# Shaping a minibinder for a Methylocystis phosphopantetheine-binding protein

We start with a 68-residue helical minibinder that rests its first, third and fourth helices against a mostly helical patch of our target, a phosphopantetheine-binding protein from Methylocystis.

Here is the target: MFAAIRRIIERETKLAVPAARLTPHANLYDLGLTPFGAVLVLVAIEREFKIEFPRALLTRETAASMASIAHAIDSLQTPSPAAETPRCAA

And here is the starting design: PSLYEVMRKARRDPDFARDASRIQEKVLAARGLPPMPPLQSIGDLANLSFDVIIEVLYKWMEFKMANQ

Folding the sequences together gives this model.
Amino acid sequence: MFAAIRRIIERETKLAVPAARLTPHANLYDLGLTPFGAVLVLVAIEREFKIEFPRALLTRETAASMASIAHAIDSLQTPSPAAETPRCAA
Amino acid sequence: PSLYEVMRKARRDPDFARDASRIQEKVLAARGLPPMPPLQSIGDLANLSFDVIIEVLYKWMEFKMANQ
């Protein structure tokens, strides 16, 4: 998940640090993410993960870090089945 | 509609700049913010804060849906 989020951030905006150096909780606005850049990142996240952000999640805080983005994605993709099984089915 | 769908329609709409400029004016005034120049393209949204961008985009979408 974070590898895809890093790639999207690197593609959509330019930050003060390389995407490879981003930590999950690093504040992206402190690193140079612009408000419109945050919108573009969220658009790309919707495309990549095939989700639709509700208006309640379209906030500055949702795009504030890779962790906040990942949390929003997890909240929208439904809980993984308890048996997102070991590679051995059943 | 999704943010992706709103952005996709906005990028393809030749009238977005005119229609969204009126909406931008109303949004800024309602928030007590100084007026901004009219938008010439979707890229001019870069001059706005995140919450203002979202409000302008979704009010614009409501406008477009009401005028179908």

All structures and binding effects here are computed rather than measured.

The binder's Leu3, Met7, Phe50 and Ile53 cover a nonpolar surface that includes the target's Phe36, Val39, Val43 and Leu58. Around it lie polar target residues such as Thr34, Glu46 and Arg47. Every mutation is in the binder, and each candidate is built from and compared with the best design so far, the baseline.

## 1. Leucine 3 to phenylalanine, leucine 45 to glutamate

Leu3, in helix 1, touches the target's Val39, Val43 and Leu58, while Leu45, in helix 3, touches its Phe36. With both mutations, the binder is predicted to bind more weakly than the baseline.

Phe3 stays engaged, but binder positions 7, 45 and 46 all lose Phe36. Uncovering that ring may be the cost, though we cannot separate the mutations.

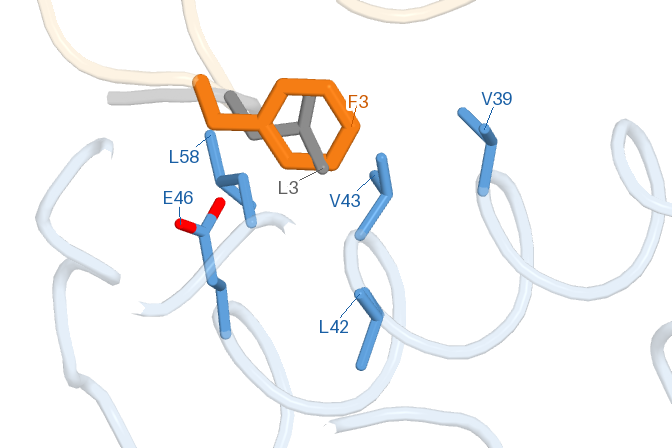
Leucine 3 (gray) to phenylalanine (orange), with target Val39, Leu42, Val43, Glu46 and Leu58 in blue. Here and below, any dashes link polar atoms that lie close in one sampled model; the discussion ignores those that don't recur across predictions.

## 2. Methionine 36 to lysine

Met36 sits in a loop, without lasting target contact. For this variant, predicted affinity stays level. Lysine finds no partner either, which probably explains why.

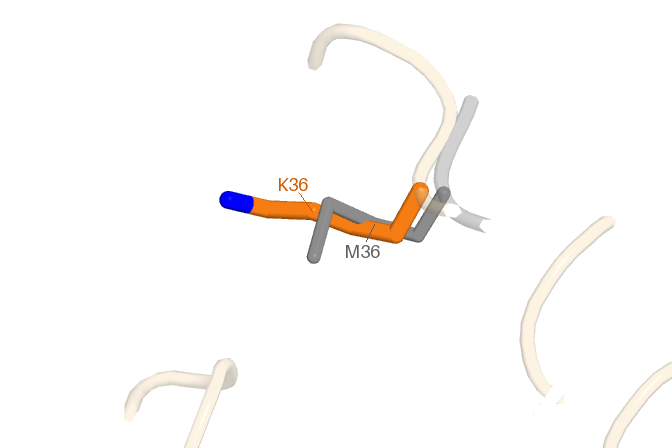
Methionine 36 to lysine, with no target residue nearby.

## 3. Leucine 3 to isoleucine

We return to Leu3, against the target's Val39, Val43 and Leu58. With isoleucine, the modelled complex holds as before. Those contacts survive, suggesting that an aliphatic side chain of equal size can substitute.

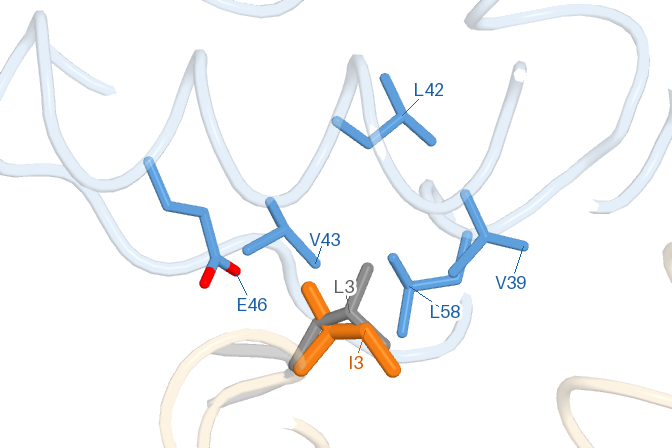
Leucine 3 to isoleucine, beside target Val39, Val43 and Leu58.

## 4. Serine 2 to asparagine, alanine 46 to serine

Ser2, in a loop, meets the target's Glu52, and Ala46, in helix 3, meets its Phe36. We look at the pair, and the prediction is no change in binding.

Asn2 adds a hydrogen bond to Glu52, while Ser46 only grazes Phe36. The effects may cancel, or both may be negligible.

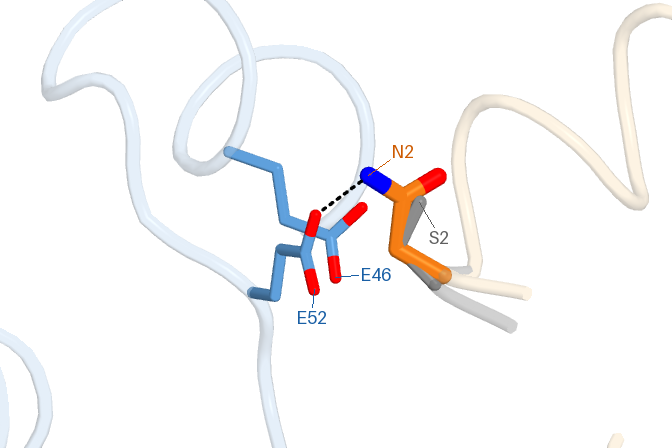
Serine 2 to asparagine, near target Glu46 and Glu52.

## 5. Aspartate 51 to glutamate

Asp51, in helix 4, just brushes the target's Arg60. For this binder, the mutation is predicted to be neutral. The longer acid approaches the target's similarly charged Glu61, apparently too peripherally to matter.

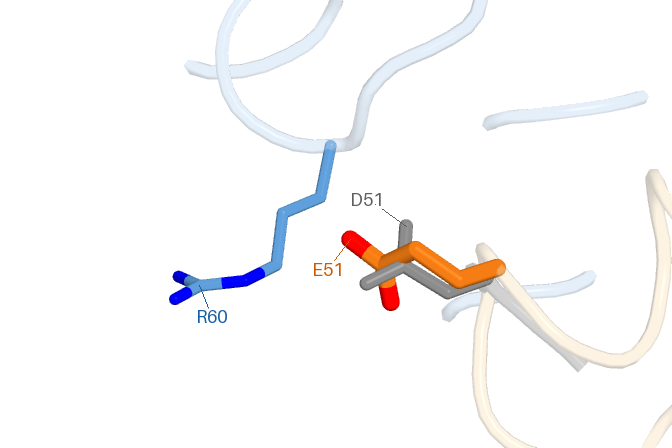
Aspartate 51 to glutamate, near target Arg60.

## 6. Leucine 3 to tyrosine

Besides its nonpolar contacts, Leu3 makes a backbone hydrogen bond to the target's Glu46. If you put tyrosine here, predicted binding goes down.

Tyr3 keeps that bond and the target's Leu58 but loses Val39 and Val43. A large, polar-tipped ring probably fits poorly where leucine and isoleucine both settle.

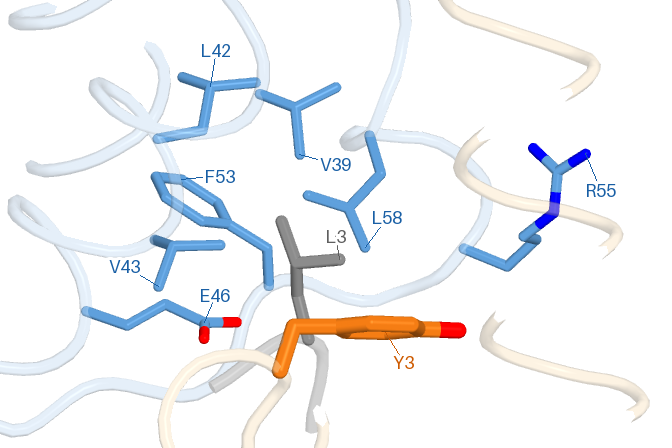
Leucine 3 to tyrosine, among target residues including Val39, Val43, Glu46 and Leu58.

## 7. Isoleucine 53 to arginine

Ile53, in helix 4, lies against the target's Pro35, Phe36 and Val39. We evaluate arginine, and this binder is predicted to bind far more weakly.

No reliable placement on the target emerges, so we have no new contacts to read. Burying a long, charged side chain against nonpolar residues is the likely problem.

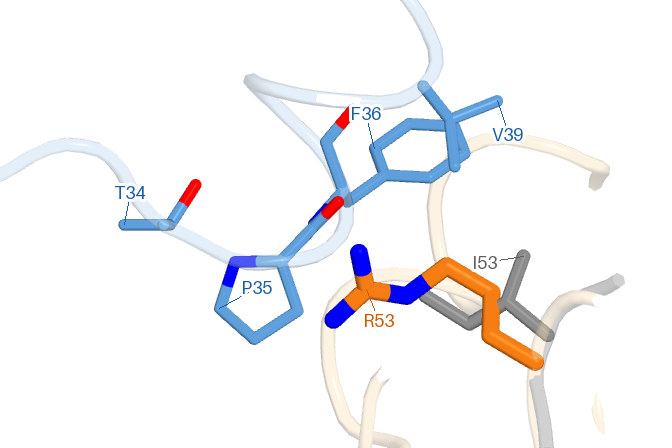
Isoleucine 53 to arginine, overlaid on the baseline's pose beside target Thr34, Pro35, Phe36 and Val39.

## 8. Leucine 3 to serine, tyrosine 4 to aspartate

Leu3 covers the target's Val39, Val43 and Leu58, while Tyr4 touches its Val43, Glu46 and Arg47. For this variant, computed affinity falls.

Ser3 hydrogen-bonds to Glu46 and Asp4 forms a salt bridge with Arg47, but position 3 leaves both valines. Polar pairs must compete with water, and these seemingly fail to repay the lost packing.

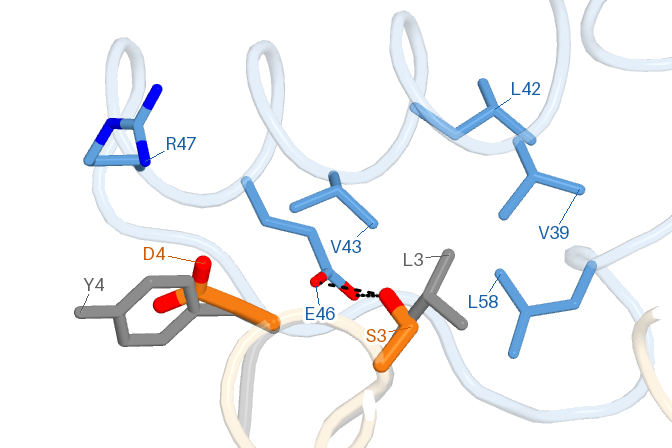
Leucine 3 to serine and tyrosine 4 to aspartate, near target Val39, Val43, Glu46 and Arg47.

## 9. Methionine 7 to tryptophan, phenylalanine 50 to tyrosine

Met7, in helix 1, touches the target's Phe36 and Val43. Phe50, in helix 4, nestles among its Ala38, Val39, Leu42, Leu58, Thr59 and Arg60. With both mutations, the modelled complex stays about as strong.

Trp7 trades Phe36 for target Leu40, Tyr50 adds target Pro35, and binder Ile54 loses Leu58. Keeping a ring at 50 probably preserves the fit, though opposing effects could be hidden.

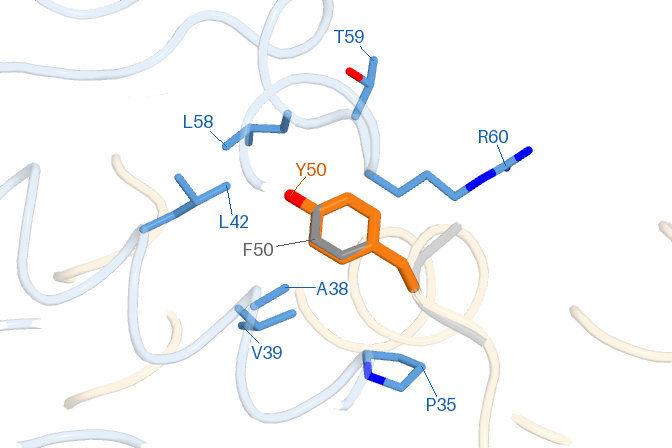
Phenylalanine 50 to tyrosine, among target residues including Pro35, Val39, Leu42 and Leu58.

## 10. Alanine 46 to aspartate

Our baseline is still the starting design, where Ala46 touches the target's Phe36. We look at aspartate, and the prediction is enhanced binding. This becomes the baseline.

Asp46 keeps that contact and hydrogen-bonds to the target's Thr34 and the backbone of Phe36. A target helix begins here, and its exposed backbone amides plausibly suit a carboxylate better than the shorter, uncharged serine we saw earlier.

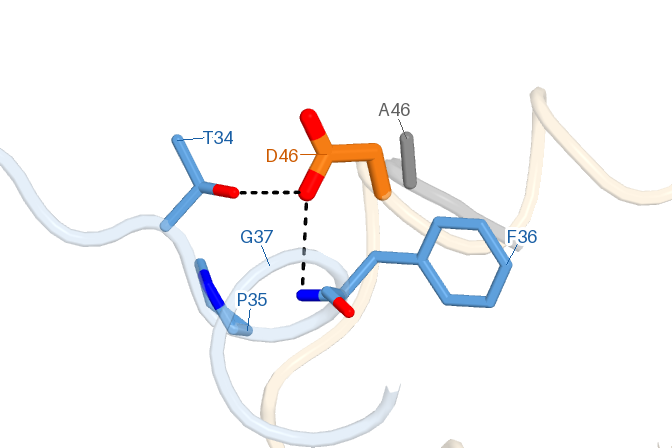
Alanine 46 to aspartate, beside target Thr34, Pro35, Phe36 and Gly37.

## 11. Glutamine 24 to methionine

Gln24, in helix 2, has no persistent partner on the target. For this binder, methionine is computed to be neutral. It likewise stays clear, presumably too distant to contribute.

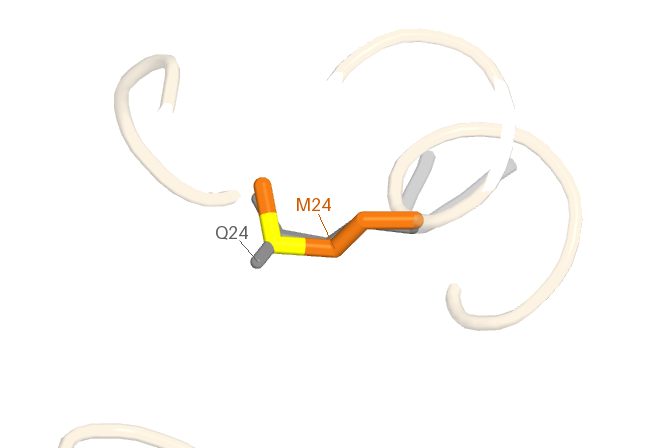
Glutamine 24 to methionine, with no target residue in range.

## 12. Methionine 36 to lysine

Met36 remains off the interface in the Asp46 baseline. If you make this mutation now, predicted binding stays put. Lysine again engages nothing on the target, so this loop position seems tolerant.

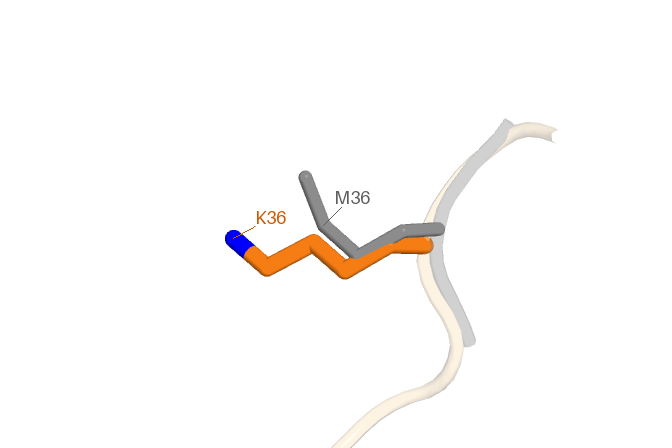
Methionine 36 to lysine, with no target residue close by.

## 13. Phenylalanine 50 to arginine

Phe50 spans the target's surface from Ala38, Val39 and Leu42 to Leu58, Thr59 and Arg60. We evaluate arginine, and this binder is expected to bind far more weakly.

Arg50 hydrogen-bonds to the backbone of Leu58 and Thr59 but abandons Val39 and Leu42. Binder Leu3, which reaches Leu42 in this baseline, loses it too. Since tyrosine was tolerated, the site likely needs a ring's broad, nonpolar face.

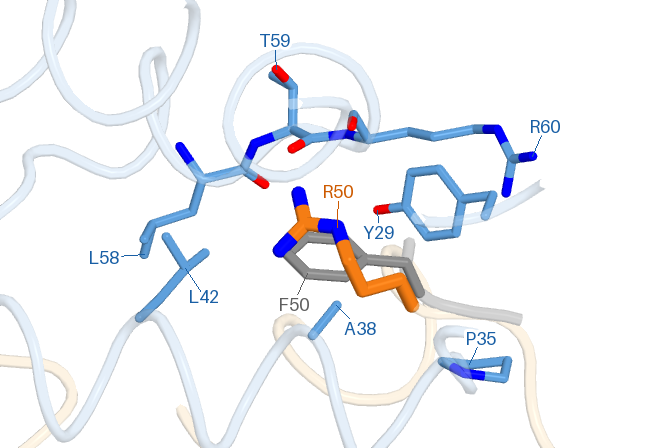
Phenylalanine 50 to arginine, among target residues including Ala38, Leu42, Leu58, Thr59 and Arg60.

## 14. Tyrosine 4 to glutamine

Tyr4 now leans on the target's Val43 and Arg47, with a backbone hydrogen bond to its Glu46. For the glutamine variant, predicted affinity holds level. Gln4 preserves all of this and also rests against Glu46, so the ring appears dispensable.

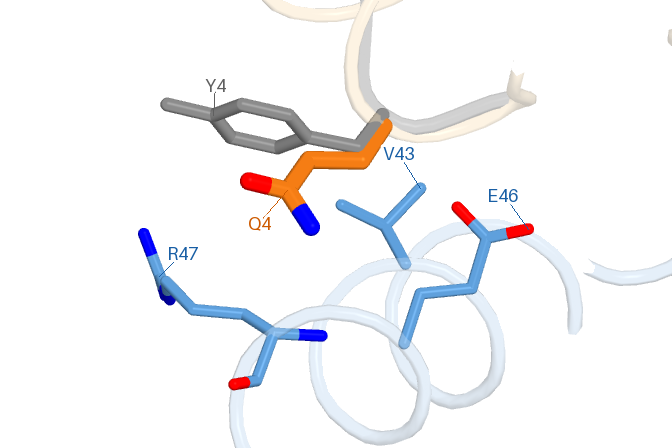
Tyrosine 4 to glutamine, beside target Val43, Glu46 and Arg47.

## 15. Isoleucine 54 to tyrosine

Ile54, in helix 4, touches the target's Leu58. Owing to this mutation, the modelled complex weakens.

Tyr54 adds the target's Arg55, but binder Tyr58 loses target Leu58, and binder Leu3 loses target Leu42. The extra bulk may unsettle the surrounding packing.

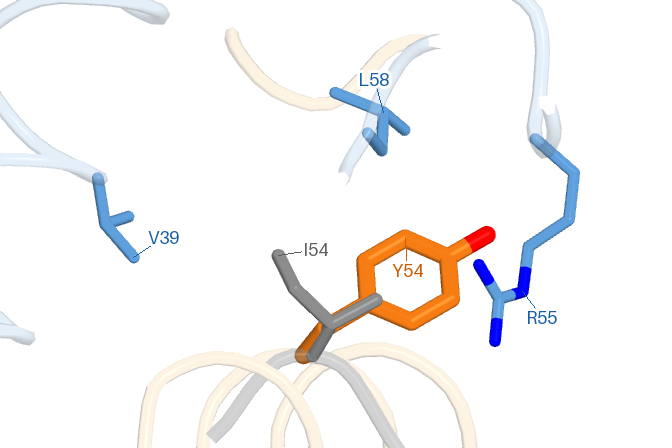
Isoleucine 54 to tyrosine, near target Val39, Arg55 and Leu58.

## 16. Leucine 3 to phenylalanine, tyrosine 58 to phenylalanine

Leu3 contacts the target's Val39, Leu42, Val43 and Leu58, while Tyr58, in helix 4, contacts its Arg55 and Leu58. We look at both mutations together, and the prediction is reduced binding.

Both new rings keep those partners, and Phe3 adds target Glu46, so the contacts do not explain the drop.

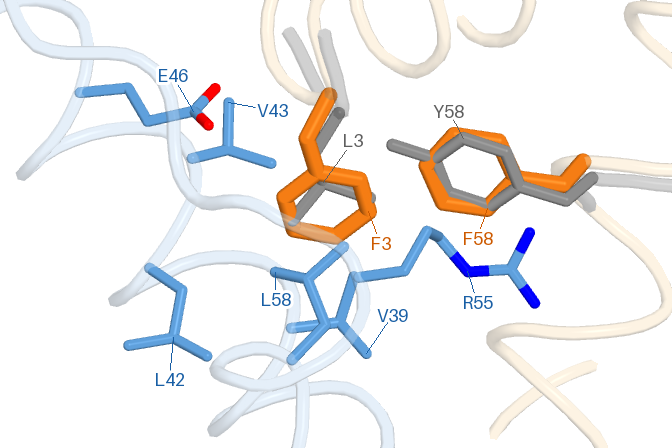
Leucine 3 and tyrosine 58 each to phenylalanine, near target Val39, Val43, Arg55 and Leu58.

## 17. Glutamate 5 to arginine, methionine 61 to tyrosine

Neither Glu5, in helix 1, nor Met61, in helix 4, consistently touches the target. For this binder, the pair is predicted to help binding, and both join Asp46 in the baseline.

The new residues make no stable target contact either. The gain is unexplained, and we cannot credit either mutation alone.

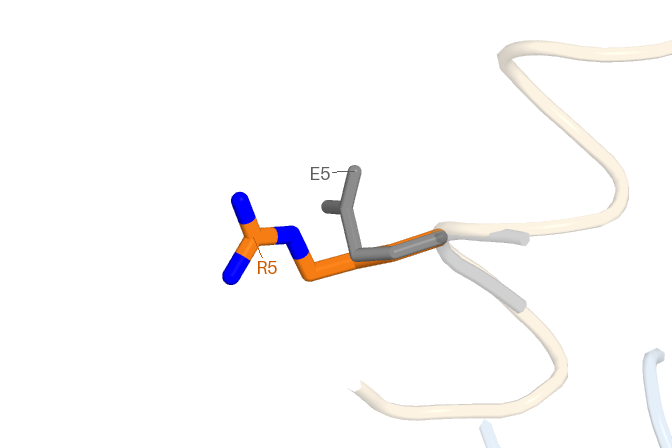
Glutamate 5 to arginine, with no target residue nearby.

## 18. Tyrosine 58 to phenylalanine

Tyr58 still rests on the target's Arg55 and Leu58. If you make this mutation alone, predicted binding goes up, and we carry it forward.

Phe58 has the same partners, so contacts offer no explanation, though losing the hydroxyl may make the ring easier to bury. This points toward Phe3 as the liability in candidate 16, although that baseline differed.

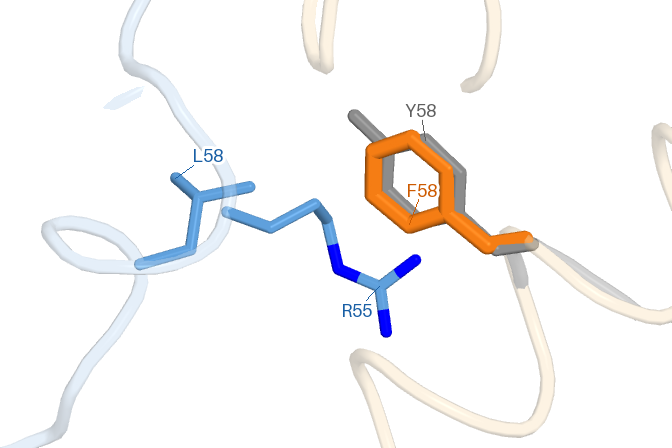
Tyrosine 58 to phenylalanine, against target Arg55 and Leu58.

## 19. Leucine 3 to phenylalanine, isoleucine 42 to methionine

Leu3 sits against the target's Val39, Leu42, Val43 and Leu58, and Ile42, in helix 3, touches its Phe36. We evaluate the pair, and this binder is predicted to bind far more weakly.

Met42 keeps Phe36, while Phe3 loses target Leu42 and the backbone hydrogen bond to target Glu46. Phe3 is never tested alone, but its repeated setbacks, alongside tyrosine's, suggest that a ring is too bulky here.

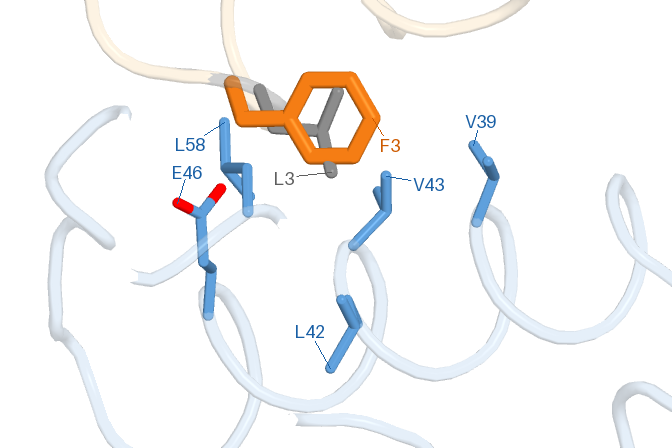
Leucine 3 to phenylalanine, beside target Val39, Leu42, Val43, Glu46 and Leu58.

## What this target asks of a binder

The best design is candidate 18, combining glutamate 5 to arginine, alanine 46 to aspartate, tyrosine 58 to phenylalanine and methionine 61 to tyrosine. It is predicted to bind far better than the start, with a confidently modelled interface.

Here is its sequence: PSLYRVMRKARRDPDFARDASRIQEKVLAARGLPPMPPLQSIGDLDNLSFDVIIEVLFKWYEFKMANQ

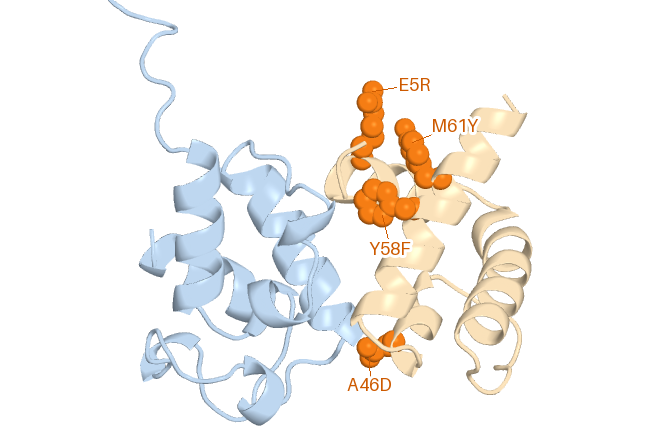
The whole final complex, with the target pale blue, the binder pale orange and the mutated side chains as orange spheres.

The predictions favor a closely fitted nonpolar core over the target's Phe36, Val39, Leu42, Val43 and Leu58. On the binder, that means leucine or isoleucine at 3, an aromatic ring at 50, and isoleucine at 53 and 54, with Met7, Ile42 and Leu45 covering target Phe36.

At the edges, they favor aspartate at binder position 46, hydrogen-bonding where a target helix begins, and phenylalanine over tyrosine at 58. They also favor Arg5 and Tyr61 together, for reasons the contacts leave open. Binder positions 4, 24, 36 and 51 tolerate the single mutations tried.

They disfavor rings at binder position 3, tyrosine at 54 and, especially, arginine at 50 or 53. In these models, new hydrogen bonds can pay when the packing is kept, but they do not make up for losing it.